Ranking minibinder variants against a DUF3806 domain-containing protein

The target was a DUF3806 domain-containing protein from Hymenobacteraceae.

Target sequence: MAETKDKEAIQQLYNKVLPSLAERAYKHLTDVVALFDDFRLEKVVDTWTKDKNAASENEISLENGNVSQIGLQLQLLGFQRPGANAFDLYKDLVFKLEYSSYTVGPDRTITWLEKPYYYQWSNQELEDLAVQWTEEVIDDLTRQLQSLK

Starting binder: LKDENGEFTIDVLMAEVERQFAAGLDDIESMKQIIKDALYYVAVNGLNDVRRAVFRNFRLFDEGEISKEEYKKFVRDFIEALATGEYSQYNN

In silico complex, binder last:
Amino acid sequence: MAETKDKEAIQQLYNKVLPSLAERAYKHLTDVVALFDDFRLEKVVDTWTKDKNAASENEISLENGNVSQIGLQLQLLGFQRPGANAFDLYKDLVFKLEYSSYTVGPDRTITWLEKPYYYQWSNQELEDLAVQWTEEVIDDLTRQLQSLK
Amino acid sequence: LKDENGEFTIDVLMAEVERQFAAGLDDIESMKQIIKDALYYVAVNGLNDVRRAVFRNFRLFDEGEISKEEYKKFVRDFIEALATGEYSQYNN
């Protein structure tokens, strides 16, 4: 059977895939988190960009199956060195939910992966994505430090 | 933390670390500041392959997995490795 975007497919991503990625990402960031004052890692849903295939009268929600994007949002707040202003790091992992597949990337324009709906992620695939994403966080930290030269 | 020419060198970093240790500034917050200075040095000198070693050893100290003296030894050994260019043991 061909699998297309529907309410259950989106809820599977939101309730199973995203929490597994978040847990794995946190484990790879534990060393870095200790250097910041605060840390937030949350699932996010885009509730204002209408899916053009959805019924127009319904509110945009997971329950209505008409969201176009979900993902993870990381905030690492308050990296301070003596005599320097604190800075924060913000990082997204974006699941762009298209009709017959979804894509995963660091923003809406860059695609790292494309998967059909109901695809069974292996533990290695989840780990590899979490590593890729968290390495970008550490690269962002490095670039911030370089800009303070 | 710069030398007389306005450069953040490995010698300046090492001198500051030894100054802090001699002054007894070795509590957790002081050690966090040292590691942030080390991360700054690594970042501005493009030494991306060794940055994970810096993060990991601070976490181990913070969690009590290594002693304060083991952590100080790491800091000194790491900075000396950077100074001599013999740091491949710290690569990811």

All structures and binding outcomes here were predicted by computer, not measured.

1. The prediction for R52H with E63Q was that binding went up from the starting design. Both positions sat on binder helix 3. R52 had formed a salt bridge with target E135, hydrogen bonded to the backbone of target H28 and leaned on target I138. The shorter histidine made only a hydrogen bond to E135, while Q63 grazed target T30 where the glutamate had had no steady partner. Those contacts did not explain the gain, and this variant alone could not separate the edits. The pair became the template, meaning the best design so far and the base for further edits.

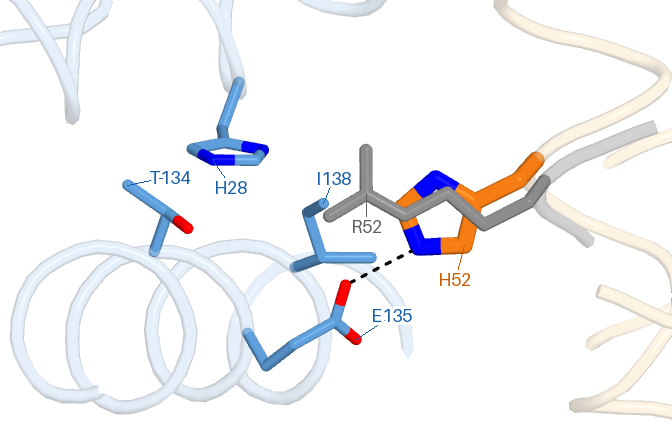
R52H beside target H28, T134, E135 and I138, with the old side chain in gray, the new one in orange and target residues in blue. Dashes in these pictures mark polar contacts in a single prediction; the text follows the consensus of the predictions, so the two can differ.

2. The F55L variant was predicted to bind more strongly. On helix 3, F55 had lain against target D31 and the hydrophobic group of V32, L35, I138 and L141. Leucine kept D31, V32 and I138 but let go of the other two, and binder K36 lost its hydrogen bond to the backbone of target L35. A smaller aliphatic side chain may have fitted this patch more comfortably than a rigid ring, even while touching less of it. F55L joined the template.

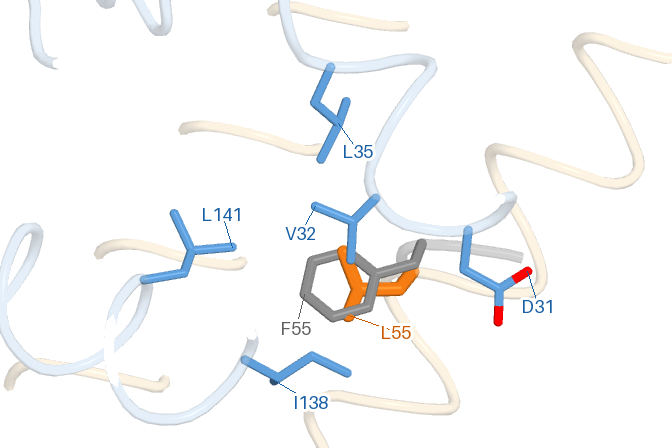
F55L among target D31, V32, L35, I138 and L141.

3. Against the template, K36A was predicted to leave binding about unchanged. This helix 2 lysine had rested on target L35, F79 and R81 and hydrogen bonded to the Q80 backbone. Alanine touched target L145 instead, and the binder shifted. Binder D37 and Y40 lost target R81, and binder E29 replaced Q33 against target P82, while binder K32 gained packing and a backbone hydrogen bond with target L35. The new contacts may have offset the lost ones, so a neutral result did not mean the lysine was idle. The template kept K36.

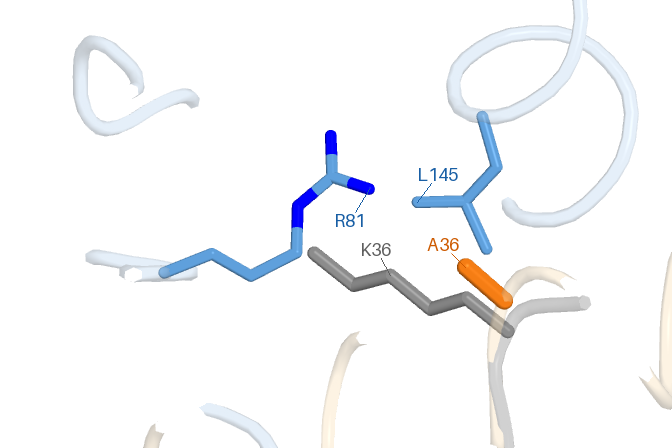
K36A near target R81 and L145, with the old binder laid onto the new pose.

4. With K36R applied, predicted binding to the target was sharply reduced. Arginine preserved the positive charge, but the binder could no longer be placed with confidence, leaving no new contacts to interpret. Perhaps the broad guanidinium group could not fit where lysine reached the backbone of target Q80, whereas alanine had been small enough to allow another arrangement. The edit was dropped.

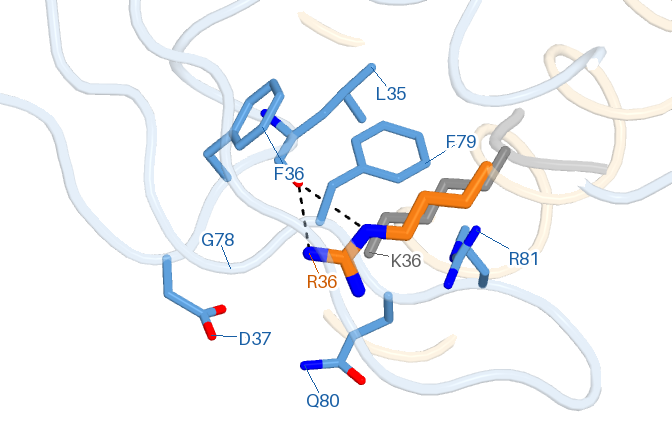
K36R with target L35, F36, D37, G78, F79, Q80 and R81.

5. E16Y with D37L amounted to a predicted upgrade to binding. On helix 2, D37 had formed a salt bridge with target R81, which leucine traded for packing against target P82. On helix 1, E16 had had no steady contact, and tyrosine only brushed that same proline. Binder K36 also picked up packing against target Q80. Covering a nonpolar proline ring may have been worth more than a salt bridge that had to compete with water, though neither edit was tested alone. Both were carried forward.

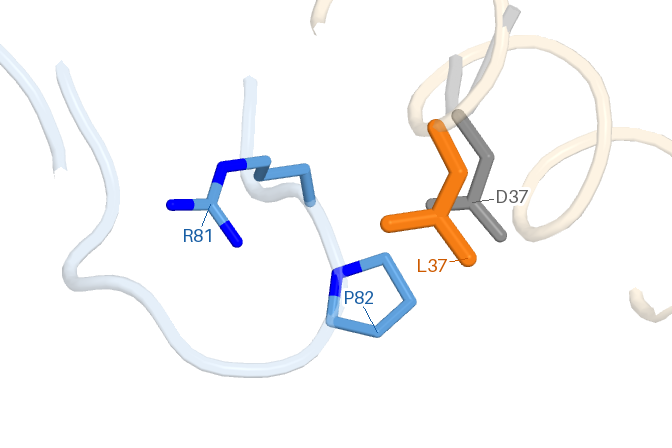
D37L next to target R81 and P82.

6. The call for A43H was that predicted binding went far down. A43, on helix 2, had sat against target T142 and L145, close enough for its backbone to hydrogen bond with target Q146. The histidine variant gave no reliable bound arrangement. The likely reason was space: where two helices approach that closely, a methyl group can fit while an imidazole ring would push them apart. A43 stayed.

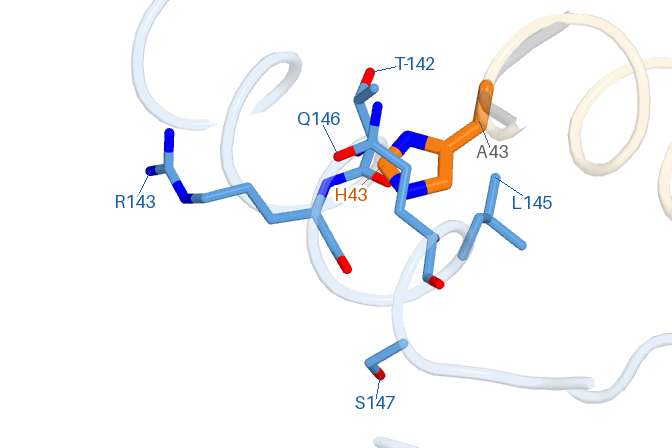
A43H by target T142, R143, L145, Q146 and S147, with the variant laid onto the earlier design's pose.

7. The variant carrying V44L and R51K was expected to bind less strongly. From helix 3, R51 had bridged to both E135 and D139 on the target, hydrogen bonded to T142 and lain along I138. Lysine held on to D139 and I138 but lost E135 and T142. On helix 2, V44 had skimmed target L145 and Q146, whereas leucine reached target K149. The thinner polar network was the more plausible cause, since arginine can span more partners than lysine's single amine, but V44L could have contributed. Neither edit was kept.

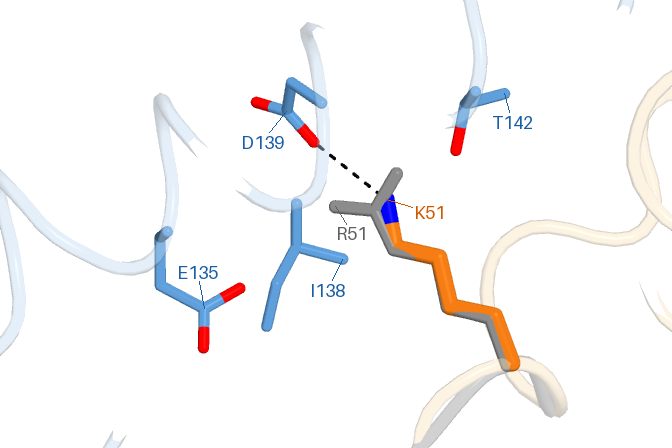
R51K facing target E135, I138, D139 and T142.

8. Against the template, L55F was predicted to make a poorer binder. Restoring the ring on helix 3 recovered target L35 and L141 on top of leucine's contacts with D31, V32 and I138, while binder K36 lost its packing against target Q80. This agreed with variant 2 in a different background: phenylalanine touched more of the patch, yet leucine apparently suited it better. L55 remained in the template.

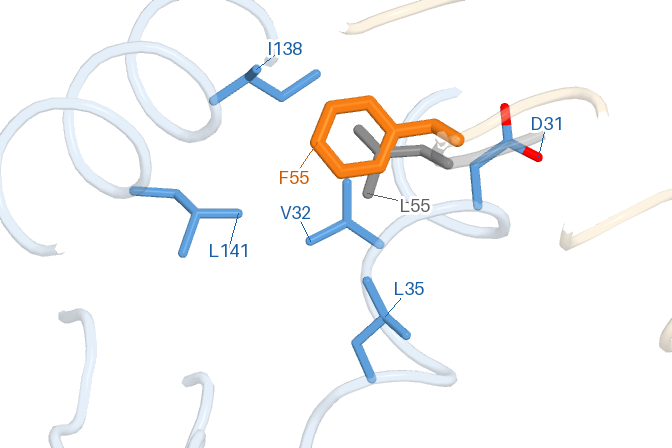
L55F among target D31, V32, L35, I138 and L141.

9. With V44I and D62K applied, modelled binding was enhanced. Isoleucine at 44 made the same glancing contacts with target L145 and Q146 as valine had. On helix 3, D62 had hardly reached target A34, whereas lysine settled against it, and binder L37 gained contact with target R81. Lysine's longer chain offered more surface for packing, and its charge may have suited a stretch of target that included D31 and D37. The credit could not be divided, and both edits entered the template.

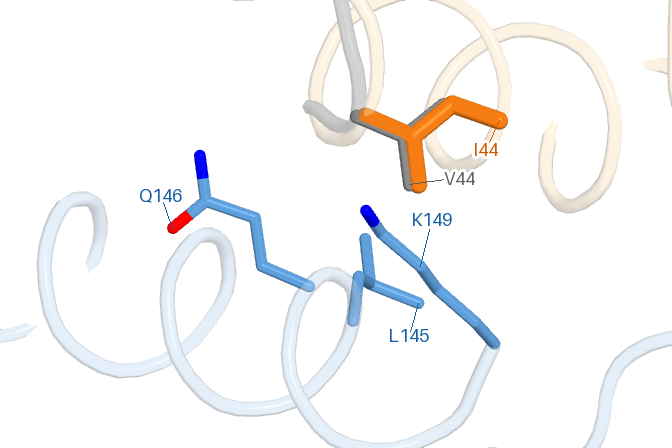
V44I near target L145, Q146 and K149.

10. Y40L came out as a large downgrade to predicted binding. The helix 2 tyrosine had stretched across target R81, L145 and K149, and leucine retained only L145. Binder K36 and L37 lost their hold on R81 as well. The aromatic ring probably gave the long arginine and lysine side chains a flat surface to lie on, linking the target's loop to its last helix in a way leucine could not. Y40 was retained.

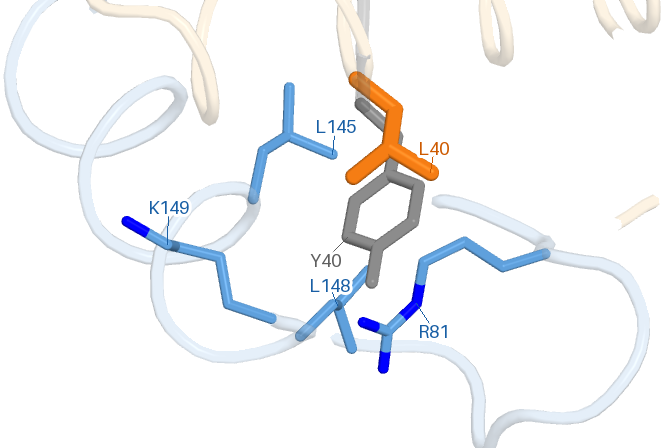
Y40L with target R81, L145, L148 and K149.

11. For K32E with I35L, the prediction was that binding fell steeply. Both helix 2 residues had rested on target L35. The new glutamate formed a salt bridge with target R81 instead, and the binder's new leucine found no steady partner. Elsewhere, binder L1, L37 and L55 lost target P82, R81 and V32, respectively. The added salt bridge apparently could not make up for packing lost across the site, although which edit did the damage was unresolved. Both were discarded.

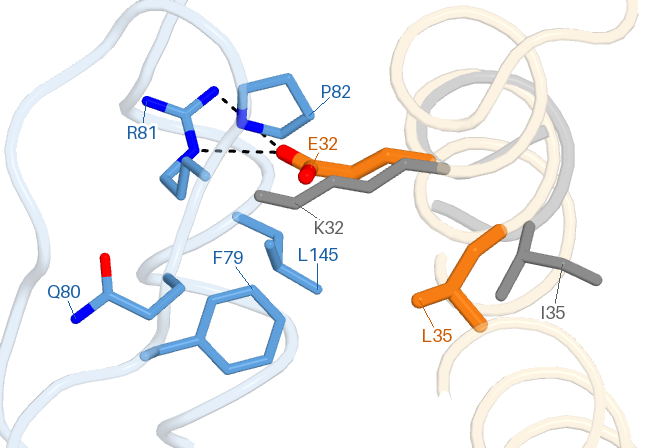
K32E and I35L with target F79, Q80, R81, P82 and L145, the old binder laid onto the new pose.

12. The Q63E variant was predicted to bind about as strongly as the template. Neither side chain made a lasting target contact from this helix 3 position, which fitted the indifference to charge. Because this undid half of variant 1, it suggested that R52H had supplied that earlier gain, with the caveat that other positions had changed in between. The template kept Q63.

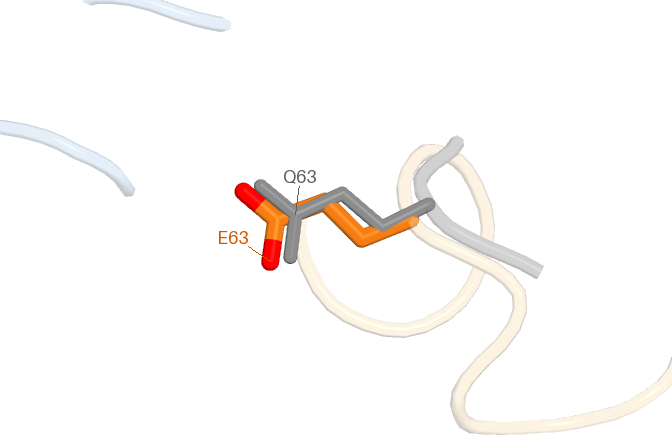
Q63E, with no target residue close enough to be drawn.

13. Against the template, V12A with K36Q was predicted to leave a much poorer binder. Glutamine at 36 still touched target F79 and R81, and added L145 and a hydrogen bond to R81, but gave up lysine's packing and backbone hydrogen bond at Q80. Binder L1 and Q33 lost target P82, and binder L37 lost target R81. New contacts from binder K32 to the target L35 backbone and from binder R56 to target D31 did not compensate. A looser grip on the loop was one explanation. Position 12 on helix 1 had no steady target contact either way, but shrinking it could have weakened the binder's own fold. Neither edit was kept.

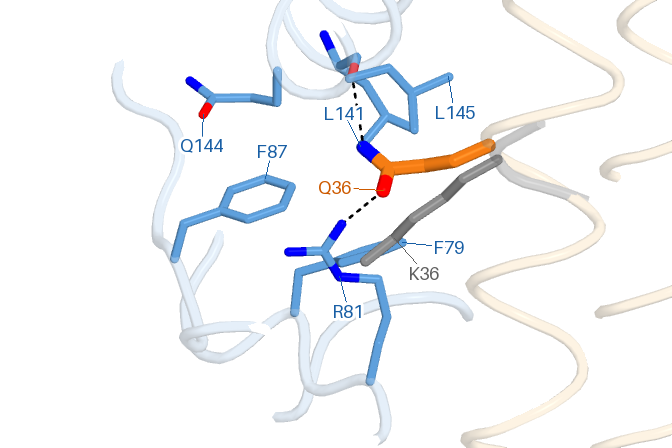
K36Q near target F79, R81, F87, L141, Q144 and L145, with the old binder laid onto the new pose.

14. With V50L applied, computed binding was roughly maintained. Although it sat next to R51 on binder helix 3, position 50 made no steady target contact as valine or leucine, so the extra carbon presumably had nothing to engage. The template stayed as it was.

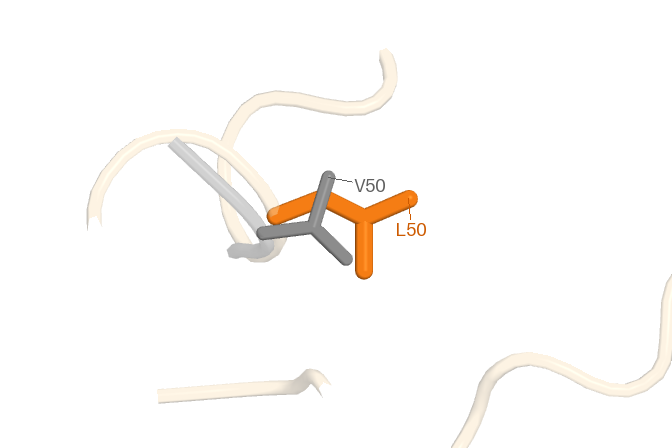
V50L, with no target residue near enough to be shown.

15. I44R with H52E was a major predicted downgrade to binding. Binder I44 had lightly touched target L145 and Q146, and binder H52 had hydrogen bonded to target E135. No dependable pose emerged for the variant, so only those old contacts offered clues. Glutamate at 52 would have faced another negative charge in E135, and arginine at 44 would have been near the positive target K149. Either repulsion, or both, could have been responsible. The pair was rejected.

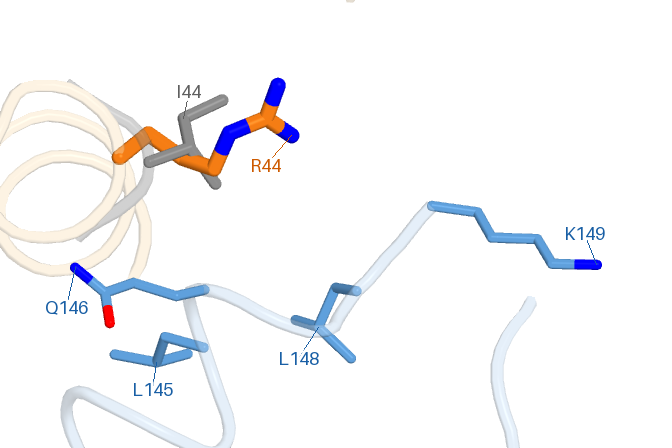
I44R beside target L145, Q146, L148 and K149.

16. The call for I35A was that predicted binding went up. This helix 2 isoleucine had pressed against target L35, which alanine only just reached. However, binder L39, one helical turn along, now packed against target F79, L141 and L145. Trimming position 35 may have let that neighbour settle into the hydrophobic surface, room that the equally large leucine in variant 11 would not have provided. I35A was kept.

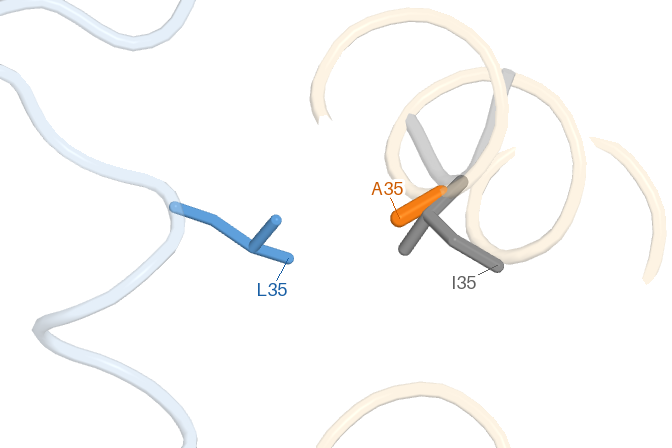
Binder edit I35A next to target L35.

Variant 16 was the best design overall, with a confidently modelled interface and far better predicted binding than the start. It carried E16Y, I35A, D37L, V44I, R52H, F55L, D62K and E63Q.

Final binder: LKDENGEFTIDVLMAYVERQFAAGLDDIESMKQIAKLALYYVAINGLNDVRHAVLRNFRLFKQGEISKEEYKKFVRDFIEALATGEYSQYNN

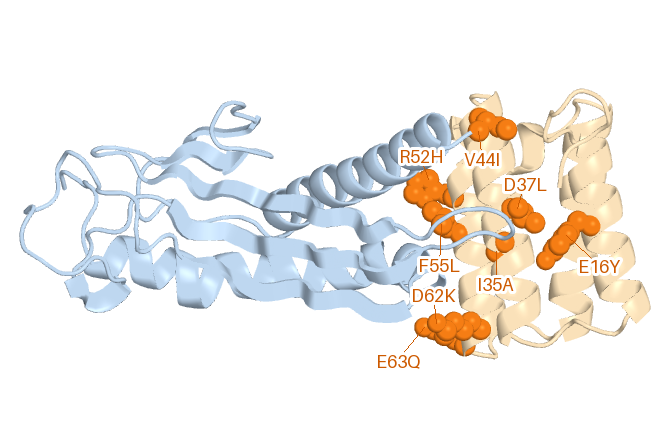
The whole final complex, with the target in pale blue, the binder in pale orange and side chains that differ from the start as orange spheres.

For this target, the predictions favored an interface carried by binder helices 2 and 3. On helix 2, that meant lysine at 36 reaching the target Q80 backbone, leucine at 37 against target R81 and P82, and an aromatic ring at 40 spanning target R81, L145 and K149. They also favored small residues in tight places: alanine at 43 against the target's last helix, and alanine at 35, which came with binder L39 packing onto target F79, L141 and L145.

On helix 3, they favored arginine at 51 for target E135, D139 and T142, histidine at 52 for E135, and leucine over phenylalanine at 55. Binder R56 and R59 paired with target D31, and binder F58 and K62 covered target A34. The preferences at 37, 51, 52 and 62 rested on paired edits, and positions 39, 56, 58 and 59 were never varied.

The clearest things to avoid, according to the predictions, were arginine at 36, leucine in place of the ring at 40, and bulky rings at 43 or 55. Less certainly, they argued against acidic residues at 32 or 52, glutamine at 36 and arginine at 44. The substitutions at 50 and 63 made little predicted difference.